The target is a WXG100 family type VII secretion target from Nocardia: MSTADDLRQELHALSLERSRLRQIDVVLTDMLDAASAVQRSKGYVNDAAEREKLRHWDEVHASVWNEQWAASDRERDTFDRYFVESTAEARRRIASQSREVREISARVERSR

The starting nanobody, numbered sequentially along its chain, was: QVQLVESGGGVVQTGDSLMLSCTVSGHTFSFYPAGWFRQTPRKQREFVAAIRPFSGSAIYGNSVKGRFTVSRDNAKNMVYLRMNSLKPEDTAVYFCAVIGPPFAPYLRESSVAYWGQGTQVTVSS

Structure prediction before any mutation:
């Protein structure tokens, strides 16, 4: 299994994690919008229990958002590495094929 | 009517610190994420930082993480941006922003409900 194959597998896993985090983000965003809309209509939050719920879920959403940033950075870095490794493998393959062709050509010339 | 007014911009030297302020008037600021974007002449507005309304958690763009700090004072309806270790690359017009419904990712300018007029920051080498 090549280094490029390992990086491709990591990219797939990161893509799945990005999708999972986005789905959680959507749900949390909708929940926070709904909760804050009620409080906005009142002009303030005067219930300590409700303030703590908003603070808690806002904090959870912030942590999901930070994970999305981290996952996006890791995905970009992994793709850059994958691009370098797959390009190097392609160059090695081309060089090997070129040597094989020259070797065959030289053999043909000697048998003439 | 909602108005955002930035202040604190100016010309500084590489390595200096600067603090921007934004006064938000005309609505219940304390329920909305708020933050900062910046724009250079040839580029779209770039996300700089945002701060959440209830937890106070902050999120930063990669180019400013570790150097900039966003904060808010809900009692004063203020948003701040403390900029340390300034570089020429930080030269831009800085915009205060309130992010509104739908509650969406902070990284896109399309999520901004209200913009300030902008304040120029110029970092000399």
């Amino acid at each position: 299994m090549s280094t490029a194959d390992d990086l491709r597998q990591e990219l797939h896993a990161l893509s799945l994690e990005r999708s999972r985090l986005r789905q959680i983000d959507v749900v949390l965003t909708d929940m926070l919008d709904a909760a804050s809309a009620v409080q906005r209509s009142k002009g303030y939050v005067n219930d300590a229990a409700e303030r703590e719920k908003l603070r808690h879920w806002d904090e959870v959403h912030a942590s999901v958002w930070n994970e999305q940033w981290a996952a996006s950075d890791r995905e970009r870095d992994t793709f850059d590495r994958y691009f370098v490794e797959s390009t190097a493998e392609a160059r090695r393959r081309i060089a090997s094929q070129s040597r094989e062709v020259r070797e065959i050509s030289a053999r043909v010339e000697r048998s003439r | 009517q909602v108005q955002l007014v930035e202040s604190g911009g100016g010309v500084v030297q590489t390595g200096d610190s600067l603090m921007l302020s934004c006064t938000v008037s005309g609505h219940t600021f304390s329920f909305y994420p708020a933050g900062w974007f910046r724009q250079t002449p040839r580029k779209q507005r770039e996300f700089v930082a945002a701060i959440r309304p209830f937890s106070g958690s902050a999120i930063y763009g990669n180019s400013v993480k570790g150097r900039f700090t966003v904060s808010r004072d809900n009692a004063k309806n203020m948003v701040y941006l403390r900029m340390n270790s300034l570089k020429p690359e930080d030269t831009a017009v800085y915009f205060c922003a309130v992010i509104g419904p739908p509650f969406a990712p902070y990284l896109r300018e399309s999520s901004v409900a209200y913009w300030g007029q902008g304040t120029q920051v110029t970092v000399s080498s």

All structures and outcomes here were computed, and none was confirmed by experiment.

## Variant 1

In a word, the prediction for F31W, Y32W and F54Y was worse than for the starting design, which remained the reference. In the binder's CDR1, F31 had rested against target Q39, R40 and G43, and Y32 against R40. F54 in CDR2 had met target L54 and D58. The larger rings may have crowded these sites, but the variant could not be placed reliably.

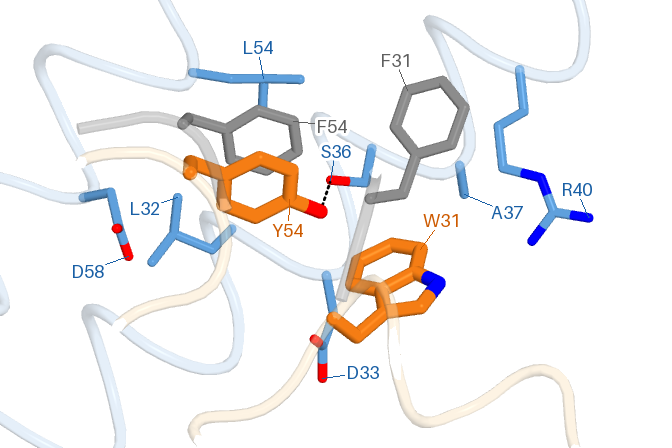
Binder F54Y and F31W near target L54, D58 and R40, with old side chains gray, new ones orange and target residues blue. The close-ups each come from a single predicted structure, whose polar contacts are dashed; the text follows the consensus of the predictions, so the two can differ.

## Variant 2

When Y32L, S57D and I59M were introduced, predicted binding declined sharply, with no dependable pose. Binder Y32 lost the ring that had met target R40. In CDR2, an acid replaced S57 near target A62, and flexible methionine replaced the branched I59 against target W65 and W69.

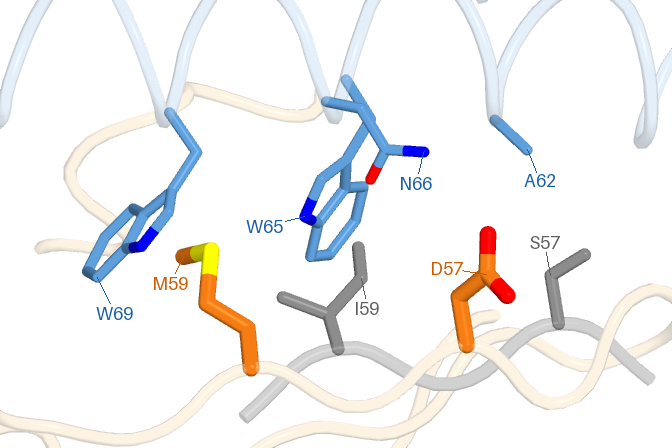
Binder I59M and S57D beside target A62, W65, N66 and W69.

## Variant 3

In silico, Y32D, S55A and F103D greatly lowered affinity and left the pose uncertain. Binder S55 had hydrogen-bonded to target D58 through both backbone and side chain, and alanine lacks the necessary hydroxyl. In CDR3, the backbone of F103 had bonded to target D33, where an aspartate risked repulsion.

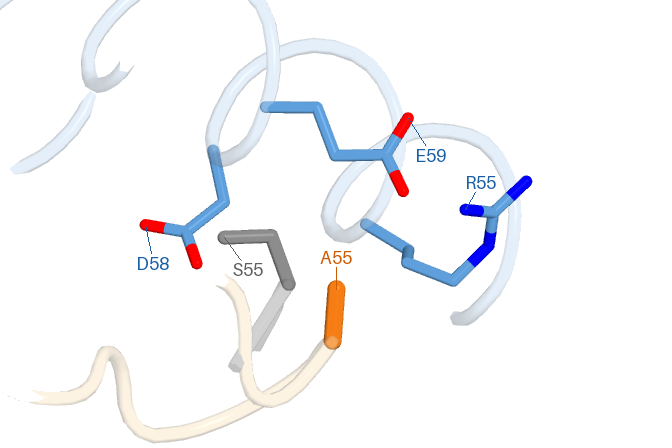
Binder S55A beside target R55, D58 and E59.

## Variant 4

The F31E, R52Y and L107T variant seemed, in the prediction, to bind less strongly than the reference, and its placement was unresolved. Binder R52 in CDR2 had formed a salt bridge with target D58 and a hydrogen bond with H61. Tyrosine cannot supply that charge. The other substitutions removed hydrophobic surface from F31 and from L107, the CDR3 residue lying against target W65 and W69.

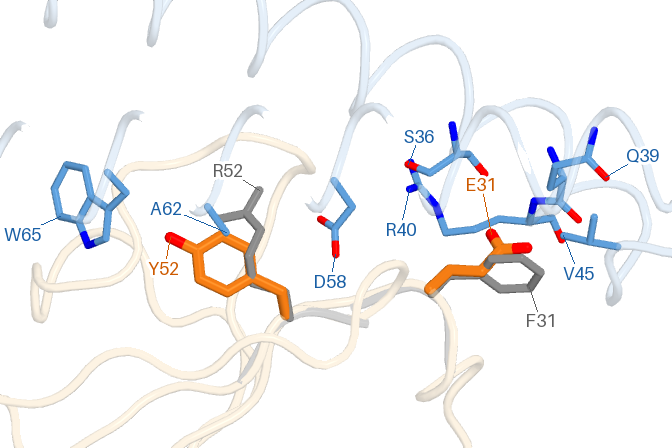
Binder R52Y and F31E, overlaid on the reference pose, near target D58 and R40.

## Variant 5

The complex carrying I59F, P102G and P105D was predicted to bind more tightly, and this variant became the reference. Binder F59 kept the contact with target W65 and exchanged W69 for A62 and N66, plausibly because a flat ring covered this stretch of helix well.

In CDR3, P102 had grazed target D33 and P105 had rested on W65, but neither replacement made a lasting contact. Removing the prolines may instead have freed the loop. Binder P53 gained contact with target D58, while R52 lost its bond to the D58 backbone and L107 left W65. No single substitution could be credited.

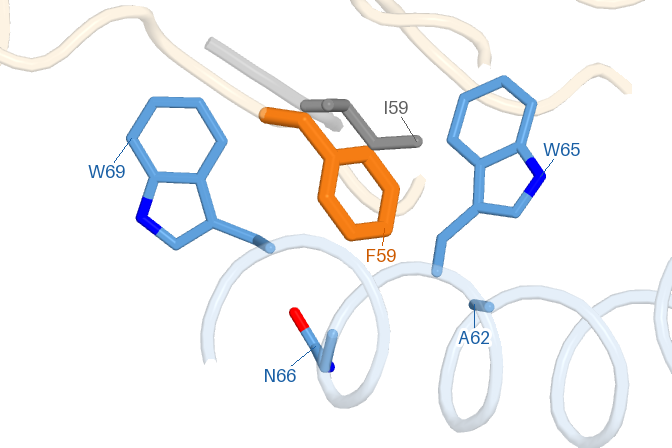
Binder I59F among target A62, W65, N66 and W69.

## Variant 6

As for F31I, F59I and A104P, predicted binding got much worse, and no reliable pose emerged. Isoleucine removed the binder's rings from two patches: target S36, Q39, R40 and V45 at position 31, and A62, W65 and N66 at position 59. Proline also constrained CDR3 where A104 had skimmed target D25 and Q68.

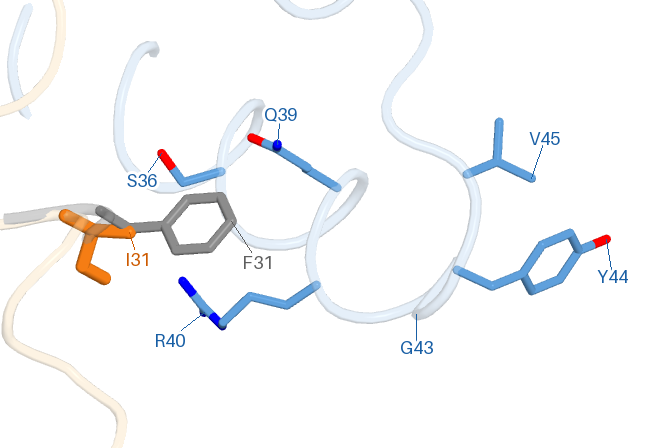
Binder F31I near target S36, Q39, R40 and V45.

## Variant 7

The computed verdict on Y32W, S57E and F103N was much worse. Binder Y32, S57 and F103 had only brushed target D33, A62 and D25, respectively, and the variant's pose was uncertain. Such light contacts did not explain so large a loss.

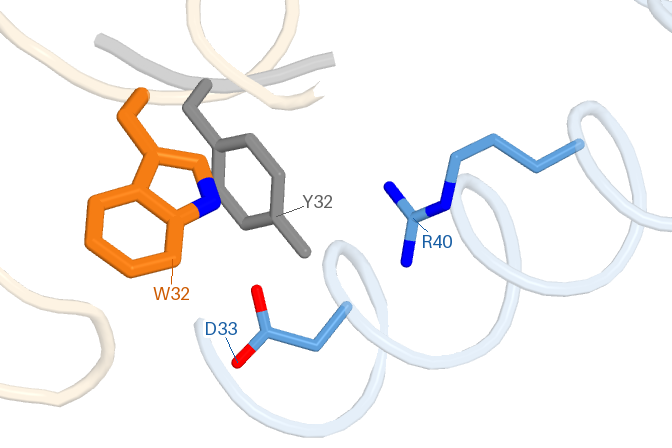
Binder Y32W near target D33 and R40.

## Variant 8

With P33G, F54N and R108A in the reference, predicted binding fell steeply and the placement became doubtful. Binder P33 in CDR1 had lain against target W65, and F54 against L32, L54 and D58. Both replacements offered less nonpolar surface. Any relief from removing binder R108, near the like-charged target R18, did not make up for the loss.

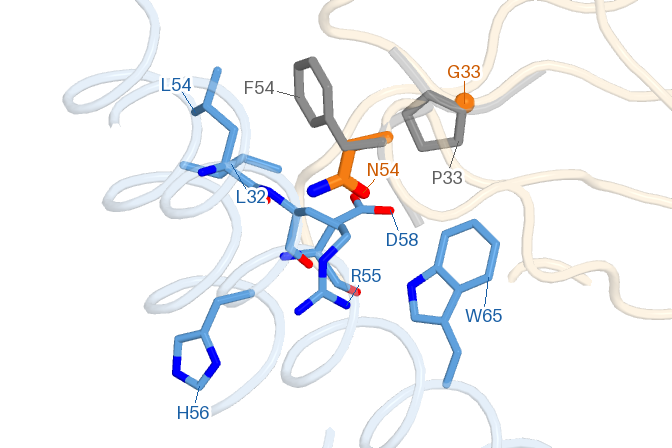
Binder F54N and P33G, overlaid on the reference pose, near target L32, L54, D58 and W65.

## Variant 9

F31L, A50L and F59L lowered the computed affinity. Binder L31 retained only target R40 from the patch that F31 had covered, and L59 met W69 in place of A62, W65 and N66. In CDR2, L50 pressed against target W65, which alanine had scarcely reached, while P53 lost D58. Hydrophobicity alone therefore seemed insufficient at positions 31 and 59, where the rings had spread farther.

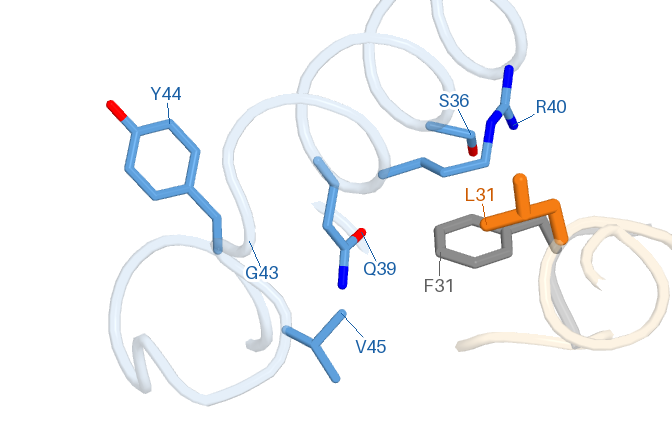
Binder F31L near target S36, Q39, R40 and V45.

## Variant 10

The P53Y, S55N and Y106M variant appeared in modelling to bind far less strongly, without a trustworthy pose. Binder P53 and S55 had both sat against target D58, so larger residues may have disturbed the hydrogen-bonded CDR2 turn. Y106 in CDR3 had only grazed target W69.

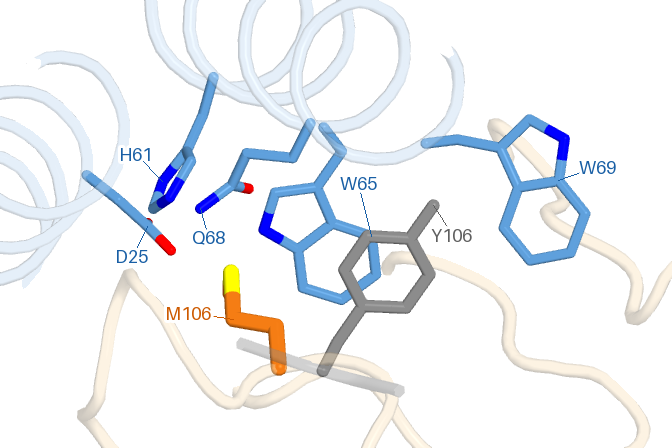
Binder Y106M, overlaid on the reference pose, near target D25, W65, Q68 and W69.

## Variant 11

The complex with T28I, P53G and Y106F was predicted to be far less tight, and its geometry was uncertain. Binder T28 in CDR1 had met target R40, and Y106 lost only a hydroxyl. Glycine removed the P53 ring from target D58 and may have loosened CDR2.

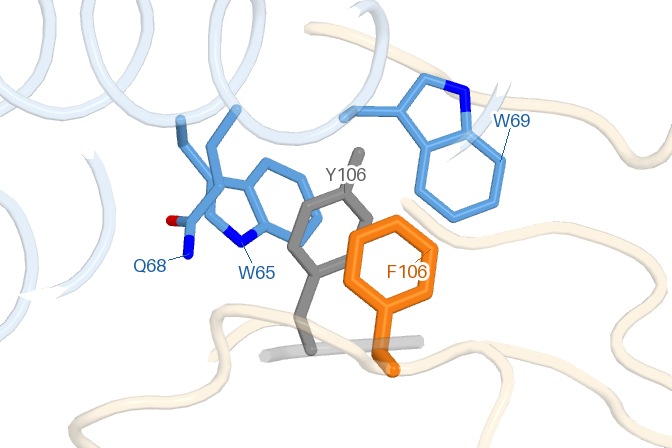
Binder Y106F near target W65, Q68 and W69.

## Variant 12

For Y32Q, F54Y and S55Y, predicted binding became much poorer, with no settled placement. Binder Y32 had been peripheral, but the F54 and S55 backbones had both bonded to target D58. A tyrosine at 55 probably could not put its hydroxyl where the short serine had held one.

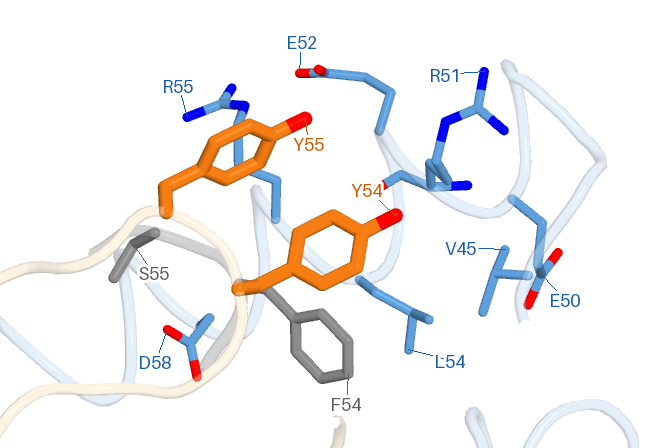
Binder F54Y and S55Y, overlaid on the reference pose, near target L54, R55 and D58.

## Variant 13

Summed up briefly, F31Y, F54Q and L107Y were predicted to be far worse. Binder F31 gained a hydroxyl near target V45, F54 became polar beside target L32 and L54, and L107 grew bulkier against target W69. These nonpolar partners may have been poorly served, though the pose was too uncertain to tell.

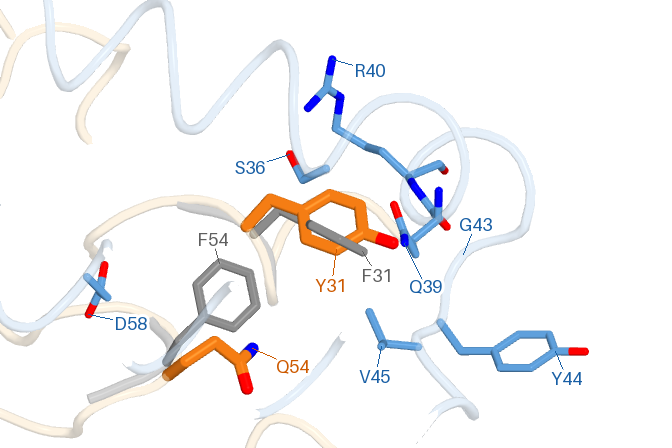
Binder F31Y and F54Q, overlaid on the reference pose, near target R40, V45 and D58.

## Variant 14

Once F54G, G56F and S57T were introduced, modelled binding dropped heavily and the pose was indeterminate. The binder lost its ring against target L32 and L54. A ring at G56, which had just skirted target D58, was evidently no substitute in this combination, and S57 gained a branch near target A62.

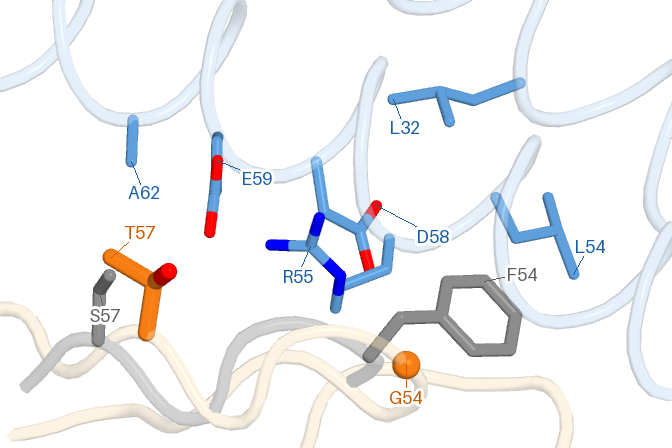
Binder F54G and S57T near target L32, L54, D58 and A62.

## Variant 15

In silico, F59M, G102D and L107F reduced affinity greatly, leaving no credible pose. The binder again gave up its ring against target A62, W65 and N66, while acquiring one near W69. G102 had no stable partner, but aspartate may have restricted CDR3 or repelled nearby target acids.

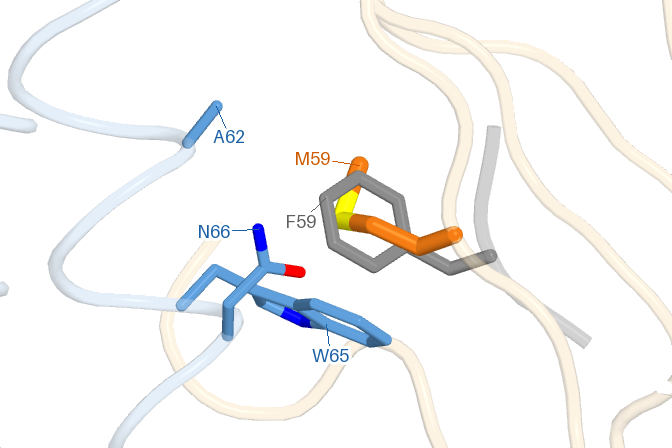
Binder F59M beside target A62, W65 and N66.

## Variant 16

The S57A, F103K and Y106G variant seemed, by prediction, to bind far more strongly, and it became the reference. Binder Y106 had made only glancing contact with target W69, whereas G106 hydrogen-bonded through its backbone to D25. A57 still brushed target A62, and K103 grazed T29 where phenylalanine had grazed D25.

Elsewhere, the binder's G102 backbone bonded to target D33, A104 settled against V26, and framework N62 bonded to W69. Shedding bulky rings may have let CDR3 lie closer to the helix, and lysine may have suited its acidic surroundings, but the substitutions were not tested separately.

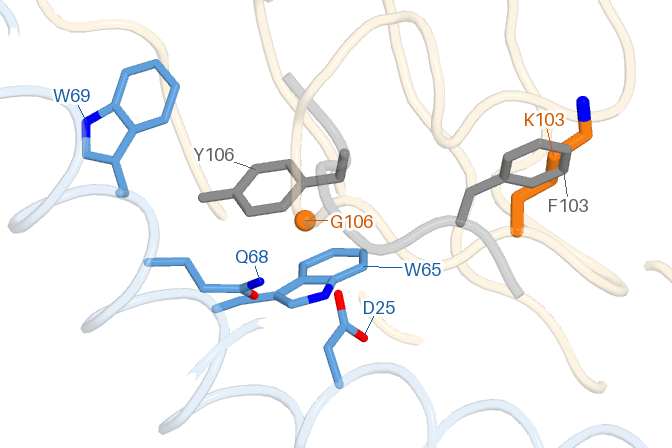
Binder Y106G and F103K near target D25, W65, Q68 and W69.

## Variant 17

The complex bearing A34M, F59I and G106Y was predicted to hold far less tightly, and its pose was unreliable. Binder A34 in CDR1 had no steady target contact. The two reversions removed the ring against target A62, W65 and N66 and restored bulk where G106 had bonded to D25. This was consistent with a preference for F59 and G106, without isolating either.

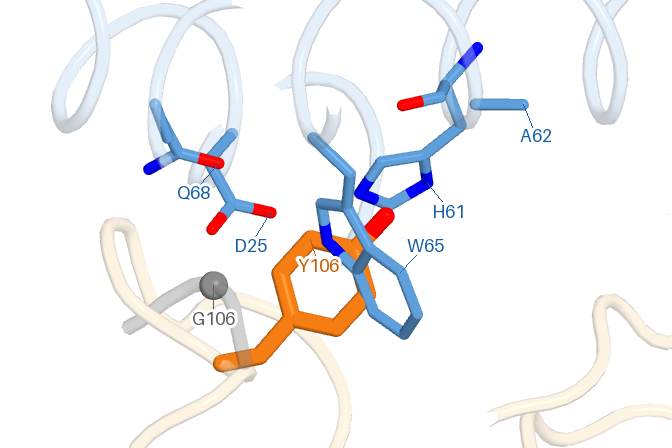
Binder G106Y, overlaid on the reference pose, near target D25, W65 and Q68.

## Variant 18

When it came to P33Y, P53K and F54Y, predicted binding got much worse. Binder Y33 still met target W65, and Y54 kept L54 and the backbone bond to D58, trading R55 for L32. K53, however, scarcely reached D58.

The pose shifted, separating binder F31 from target V45, framework F47 from W69, and R52 from its packing against H61. New polar links, including a salt bridge from binder R108 to target D73, apparently did not compensate.

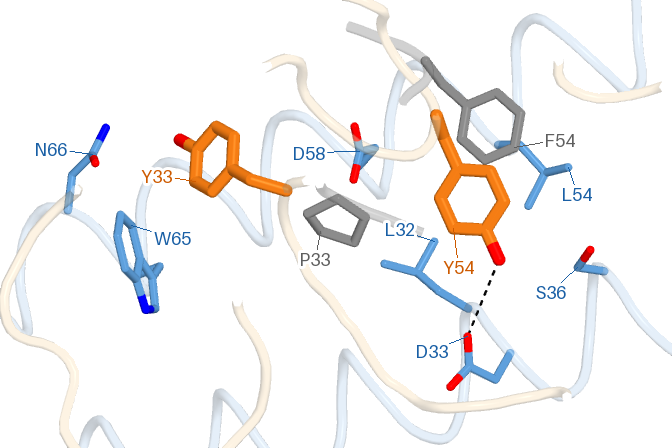
Binder F54Y and P33Y near target L32, L54, D58 and W65.

## What the target wants

Variant 16 was the best design, with a confidently modelled interface and far better predicted binding than the start. It carried I59F, P102G and P105D from variant 5, together with S57A, F103K and Y106G.

Its sequence was: QVQLVESGGGVVQTGDSLMLSCTVSGHTFSFYPAGWFRQTPRKQREFVAAIRPFSGAAFYGNSVKGRFTVSRDNAKNMVYLRMNSLKPEDTAVYFCAVIGPGKADGLRESSVAYWGQGTQVTVSS

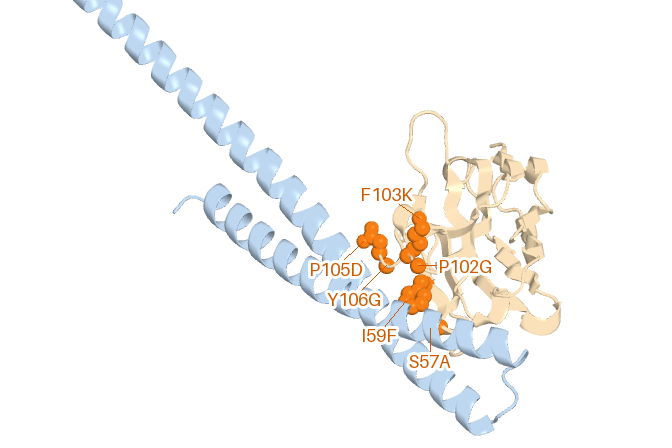
The whole final complex, with the target pale blue, the binder pale orange and side chains that differ from the start as orange spheres.

The predictions favored a conserved CDR2 grip on target D58, with a positive charge at binder R52, a compact P53 and a small hydroxyl at S55. They also favored phenylalanine at binder 31, against target A35, S36, Q39, V45 and L54; at 54, against L54, R55 and D58; and at 59, against A62, W65 and N66. Binder P33, F47, I99 and L107 supplied further nonpolar cover for target W65 and W69, while Y32 hydrogen-bonded to D33 and N62 to W69 and D73.

In CDR3, the predictions favored small residues that let the backbone approach the target. Binder G102 bonded to target D33, A104 to R22, and D105 and G106 to D25. D105, initially without a partner, also formed a salt bridge with target R22.

They disfavored designs that replaced those phenylalanines, even with tyrosine or leucine, disturbed the residues around target D58, put an acid at binder 57, or returned a bulky ring to 106. Because every variant combined several substitutions, these preferences remained inferences about individual positions.